# Mutating a nanobody against a yippee-like protein

The starting design was a 125-residue nanobody (VHH) modelled against Protein yippee-like from lamiids, with CDR3 supplying most of the interface.

Target sequence: MDELVKHRSYSCYKCRRHVSFHDDIISTNFQSKKGKAFLFAHVRNVVVGTNEEKRLTTGLHTIADIYCVDCNEVLGWKYEKAVEPSQKYKEGKFVLELCKIVKDNW

Starting nanobody: QVQLVESGGGSVQAGGSLRLSCVASGDTSSVNIYGWFRQAPGKEREGVAALLVSGNTPYYADSVKGRFTVSLDNAKNTVYLQMNSLKPEDTALYYCAAIVFSEYSPNPDGEEFYWGQGTQVTVSA

All structures and binding outcomes here were predicted by computer, not measured. Numbering runs sequentially along each chain rather than by an antibody scheme.

The nanobody's Ile33 (CDR1) and Ala50, Leu52 and Tyr59 (CDR2) lay against a short target helix spanning Pro85 to Lys90. CDR3 reached both this helix and the target loops around Asn29 and Thr58. Each variant was made from, and compared with, the best design so far, called the working design.

## 1. S102Q/D109L

In CDR3, Ser102 grazed target Asn29, while Asp109 rested on target Phe30 and formed a salt bridge with Lys90. The variant scored far below the starting design and had no reliable pose. Losing the charge pair is a plausible cause, though Gln102 may have contributed.

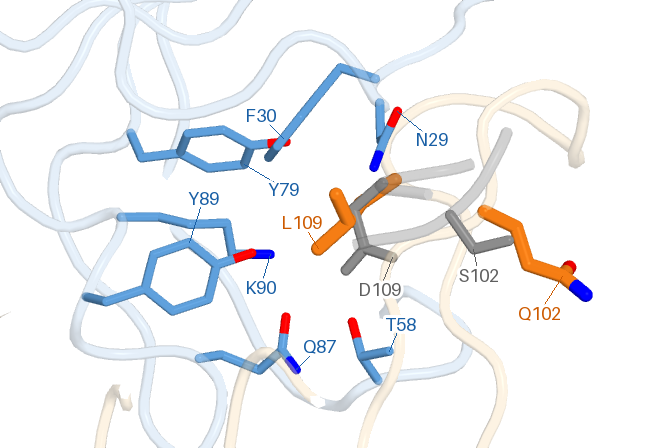
D109L/S102Q near target Asn29, Phe30 and Lys90, with old side chains gray, new ones orange and target residues blue. In every panel, a dashed line is a polar contact in that particular model; the text counts only contacts that most of the models share.

## 2. E103A/P108T

CDR3's Glu103 made a backbone hydrogen bond to target Asn29, and Pro108 paired backbone to backbone with target Gln31. The predicted effect was negative. Ala103 leaned on Gln31 and Thr108 only brushed target Thr57. New contacts elsewhere apparently did not make up for the lost hydrogen bonds.

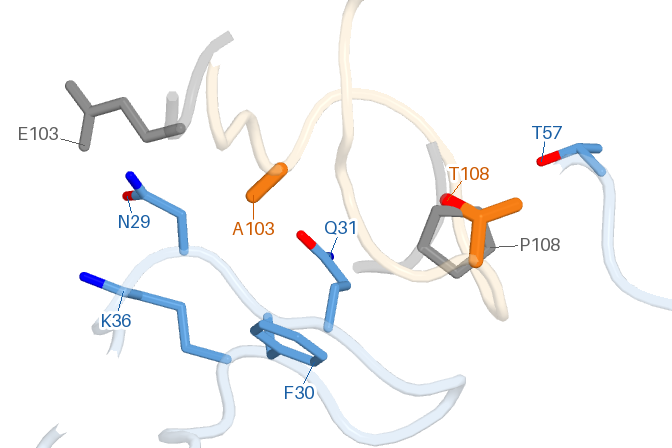
E103A/P108T beside target Asn29, Gln31 and Thr57.

## 3. Y59R/N107L

Tyr59 in CDR2 lay across target Pro85, Lys88 and Tyr89, and Asn107 in CDR3 hydrogen-bonded to target Thr57. Predicted binding was much weaker, and the nanobody could not be placed with confidence. Arginine may be a poor substitute for a flat ring on this lysine-bearing helix, and leucine's side chain cannot hydrogen-bond.

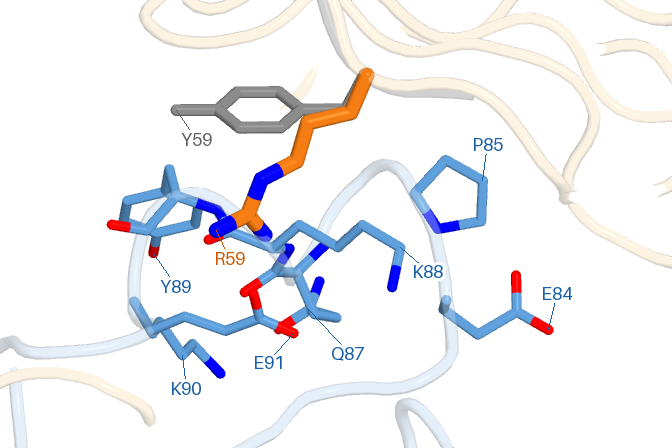
Y59R laid onto the earlier pose, near target Pro85, Lys88 and Tyr89.

## 4. P108H/D109V

These CDR3 neighbors held the backbone pairing with target Gln31 and the salt bridge to target Lys90. Replacing them brought a large predicted loss, with no dependable pose. Valine cannot pair with lysine's charge, and removing proline may also have loosened the loop.

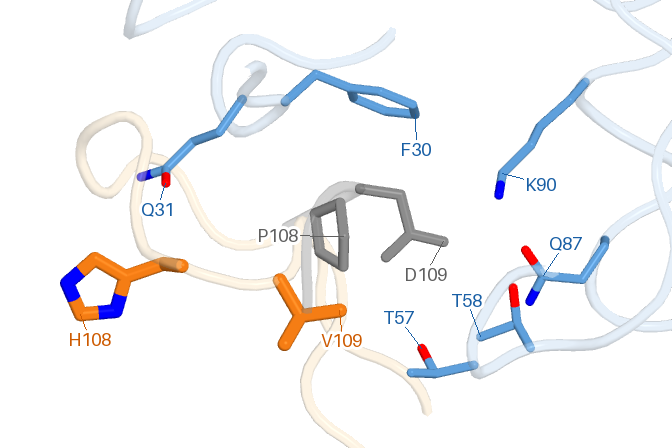
D109V/P108H overlaid on the earlier pose, with target Phe30, Gln31 and Lys90.

## 5. N107T/D109E

Asn107 hydrogen-bonded to target Thr57, and Asp109 met target Phe30 and Lys90. This CDR3 variant scored above the start and became the working design.

Thr107 made a backbone hydrogen bond to target Gln31. Glu109 kept the salt bridge, packed against target Phe30, Thr58 and Lys90, and hydrogen-bonded to Thr58. Its extra methylene probably added reach while preserving charge, although either mutation could account for the gain. Elsewhere, binder Phe101 lost its hydrogen bond to target Asn29, and binder Phe113 left Thr58.

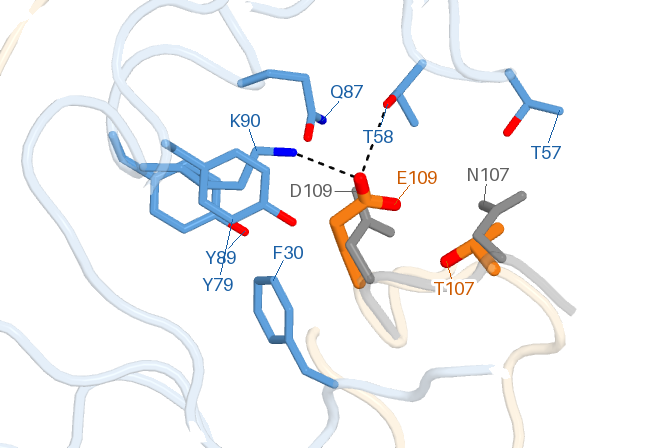
D109E/N107T among target Phe30, Thr57, Thr58 and Lys90.

## 6. L52S/F101L

Leu52 in CDR2 and Phe101 in CDR3 both touched target Tyr89, and Phe101 also met target Ser27. The variant was expected to be a far weaker binder. No convincing pose emerged, perhaps because the smaller side chains left Tyr89 poorly covered.

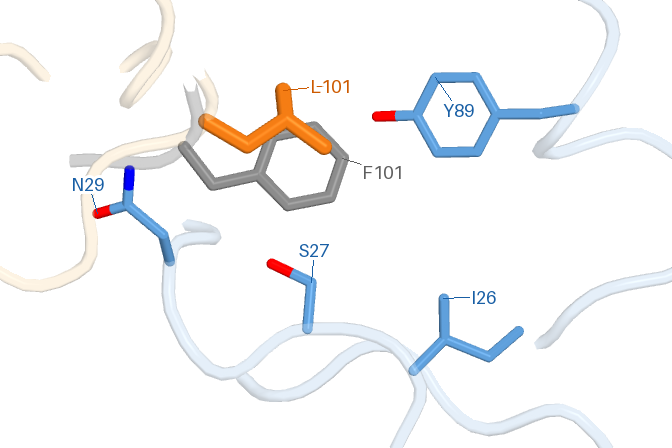
F101L near target Ser27, Asn29 and Tyr89.

## 7. Y59L/S105D

Binder Tyr59 sat on the target helix, and Ser105 in CDR3 had a backbone hydrogen bond to target Gln31. The predicted effect was strongly negative, leaving the binding mode uncertain. Leucine may not reproduce the ring's broad packing, and aspartate may fit poorly where a small neutral residue sat.

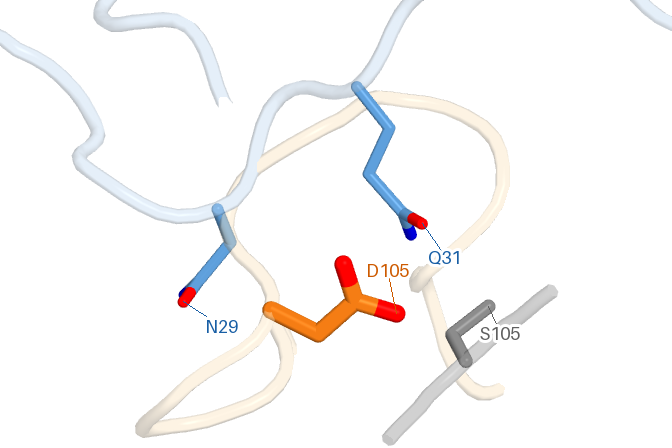
S105D placed on the earlier pose, beside target Asn29 and Gln31.

## 8. A50V/T107P

Ala50 in CDR2 nestled against target Pro85 and Ser86, while binder Thr107 made its backbone hydrogen bond to target Gln31. The pair scored far below the working design, without a trustworthy pose. Valine could have crowded the helix, or proline could have distorted CDR3.

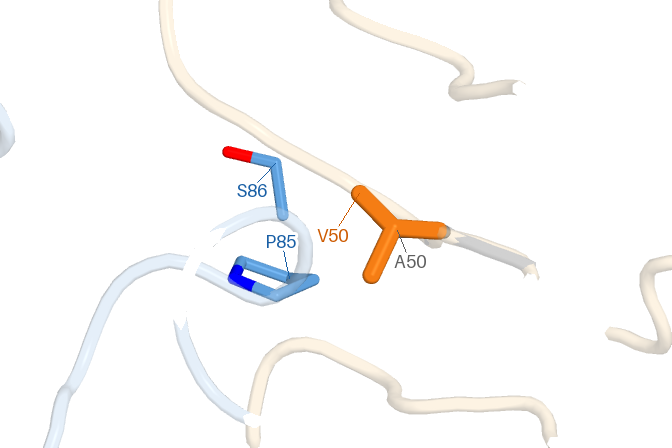
A50V superimposed on the earlier pose, facing target Pro85 and Ser86.

## 9. N32F/F113Y

Neither Asn32 in CDR1 nor Phe113 in CDR3 had a steady target contact in the working design. The result was a predicted gain, and both mutations were carried forward.

Phe32 packed against target Tyr89, and Tyr113 hydrogen-bonded to target Ser86 and Gln87. The added ring and hydroxyl plausibly each improved the fit to the helix, but neither was tested alone. Binder Phe101 shifted from Tyr89 to target Asn29, binder Glu103 lost its bond to Asn29, and binder Glu109 stopped packing against target Thr58.

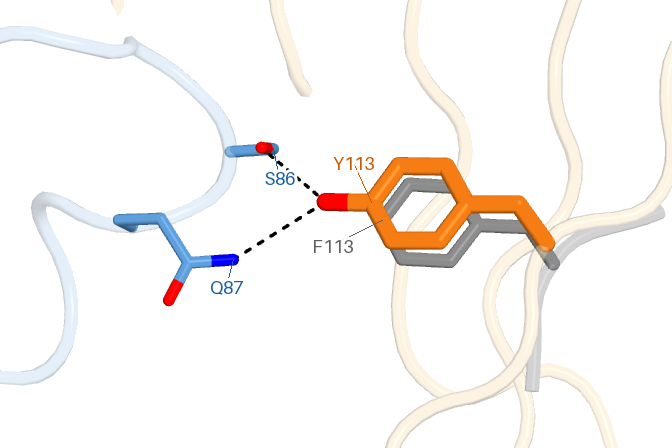
F113Y beside target Ser86 and Gln87.

## 10. Y59H/S105K

Binder Tyr59 still covered target Pro85, Lys88 and Tyr89, and binder Ser105 bonded to target Gln31. Predicted binding became much weaker. His59 retained Pro85 and Lys88 but missed Tyr89, while Lys105 found no lasting partner. These losses seem to have outweighed gains elsewhere, including a salt bridge from binder Glu103 to target Lys36.

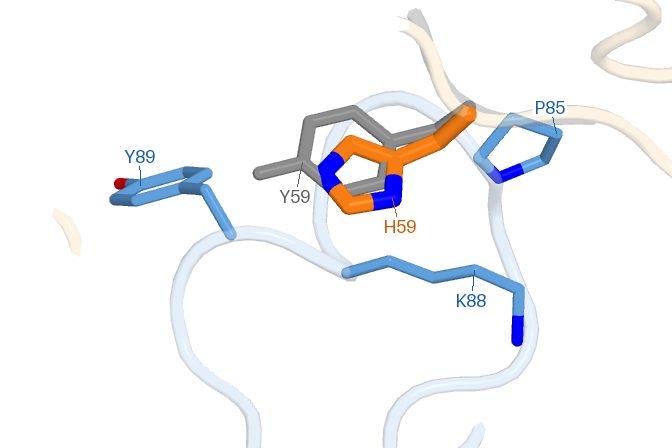
Y59H with target Pro85, Lys88 and Tyr89.

## 11. I33S/L52Y

Ile33 in CDR1 pressed against target Ser86 and Tyr89, whereas Leu52 in CDR2 now only skimmed Tyr89. A large predicted loss followed. Neither new residue held a steady target contact, suggesting that serine was too small and polar to replace isoleucine and that tyrosine did not compensate.

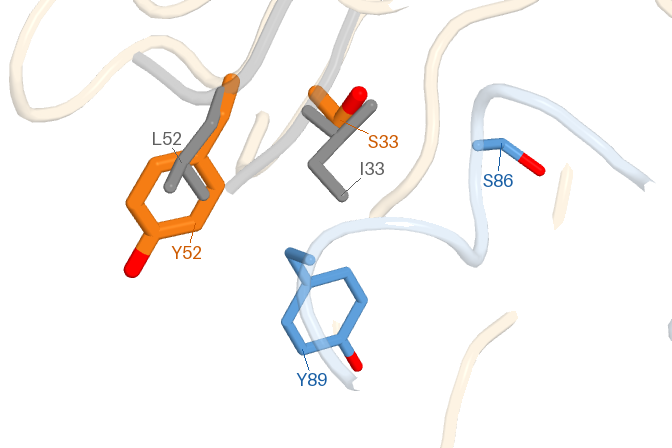
I33S/L52Y near target Ser86 and Tyr89.

## 12. I33V/E109D

Each mutation removed one carbon: from binder Ile33, which touched target Ser86 and Tyr89, and from binder Glu109, which engaged target Phe30 and Lys90. The variant scored far lower and could not be positioned reliably. Reach may matter at both sites, but aspartate had formed the salt bridge in the starting design, so it cannot simply be assigned the blame.

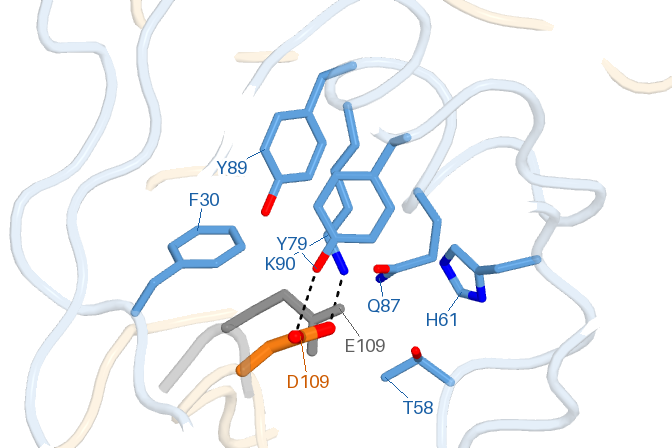
E109D among target Phe30, Thr58 and Lys90.

## 13. Y59M/Y113L

Both binder tyrosines engaged the target helix, Tyr59 by packing and Tyr113 by hydrogen bonds to Ser86 and Gln87. A much weaker binder was expected from this pair, and its placement was unresolved. Losing the ring at 59, the hydroxyl at 113, or both could explain this.

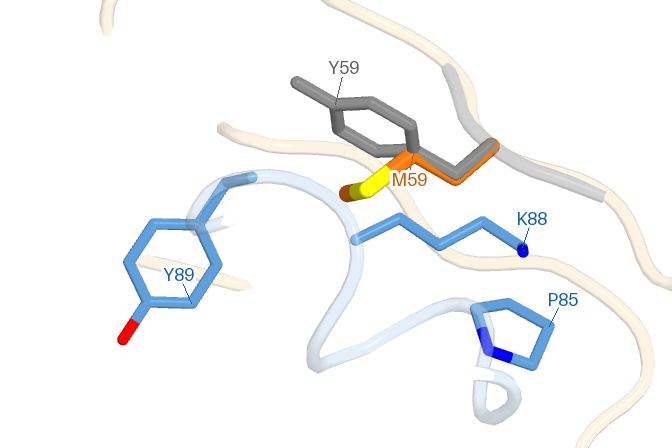
Y59M mapped onto the earlier pose, with target Pro85, Lys88 and Tyr89.

## 14. F101S/S105L

In CDR3, Phe101 rested on target Asn29 and Ser105 had its backbone hydrogen bond to target Gln31. The predicted effect was sharply negative, with no well-defined complex. Serine probably gave up the ring's packing, while leucine may have been too bulky at 105.

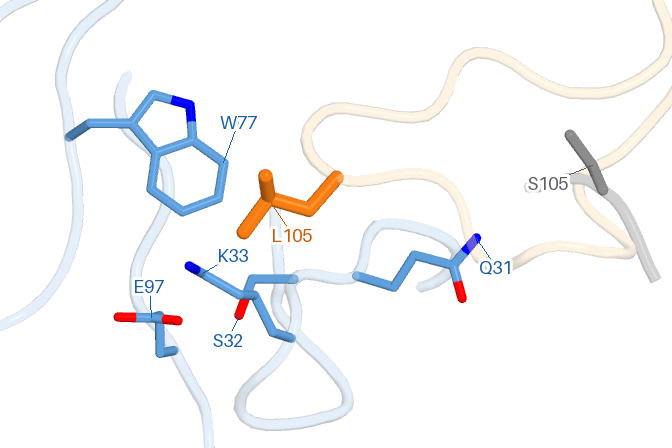
S105L laid onto the earlier pose, near target Gln31, Ser32, Lys33 and Trp77.

## 15. T57I/Y104E

The nanobody's own Thr57 (CDR2) and Tyr104 (CDR3) had no persistent contact with the target. Predicted binding was stronger, and this variant became the working design. Neither Ile57 nor Glu104 steadily touched the target, so the contacts do not explain the gain.

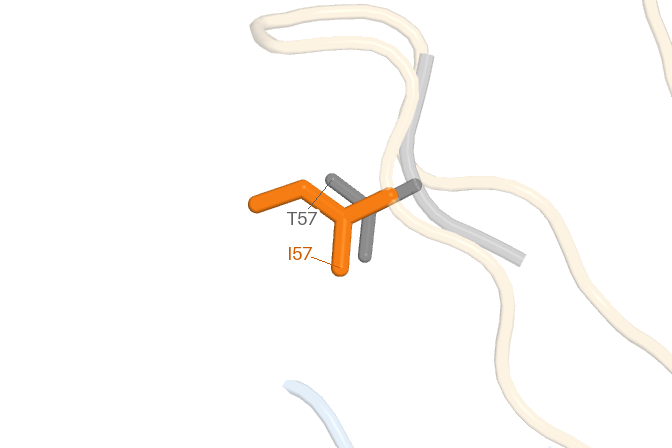
T57I, with no target residue close enough to be drawn.

## 16. F32N/T107N

These mutations restored the starting asparagines in place of Phe32, which lay on target Tyr89, and Thr107, which bonded to target Gln31. The variant scored below the working design.

Neither asparagine kept a steady contact, and binder Tyr113 lost its bond to target Ser86. CDR3 regained some earlier interactions, including Gly110's backbone pairing with target Asn29, but apparently too little to compensate.

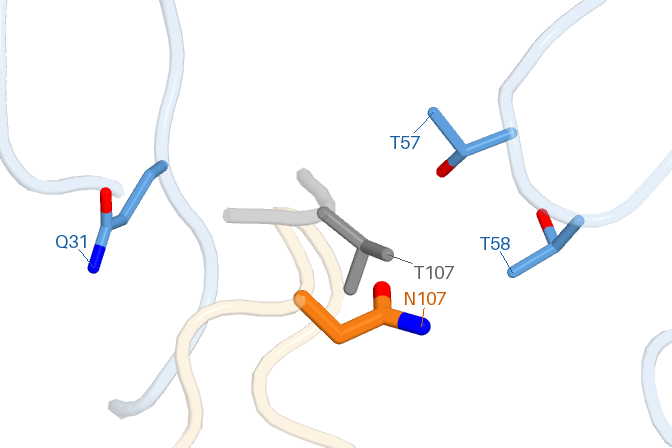
T107N near target Gln31, Thr57 and Thr58.

## The final design

Variant 15 was the best overall, carrying N32F/T57I/Y104E/N107T/D109E/F113Y. It scored far above the start, and its interface was predicted with moderate confidence.

Final nanobody: QVQLVESGGGSVQAGGSLRLSCVASGDTSSVFIYGWFRQAPGKEREGVAALLVSGNIPYYADSVKGRFTVSLDNAKNTVYLQMNSLKPEDTALYYCAAIVFSEESPTPEGEEYYWGQGTQVTVSA

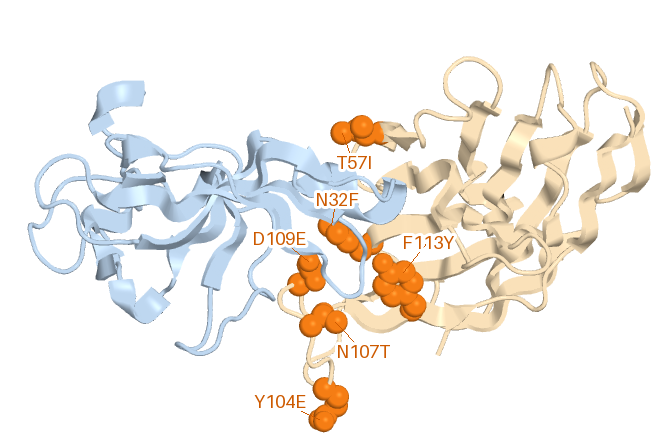
The final complex, with the target pale blue, the binder pale orange and side chains that differ from the start as orange spheres.

## What this target wants from a binder

Because mutations came in pairs, preferences at single positions are inferences. On the target helix, the predictions favored aromatic and nonpolar packing around Pro85 and Tyr89, supplied by binder Phe32, Ile33, Tyr59 and a small Ala50. They also favored polar partners there, with binder Glu111 bonding to target Gln87 and Tyr89, and binder Tyr113 to target Ser86 and Gln87.

At binder position 109, they favored an acid, probably best as glutamate, reaching target Phe30 and Lys90. The compact binder residues Ser105, Thr107 and Pro108 maintained backbone hydrogen bonding with target Gln31.

The predictions argued against replacing binder Tyr59 or Pro108, putting a hydrophobic residue at 109, shrinking Ile33 or Phe101, and adding bulk or charge at 105.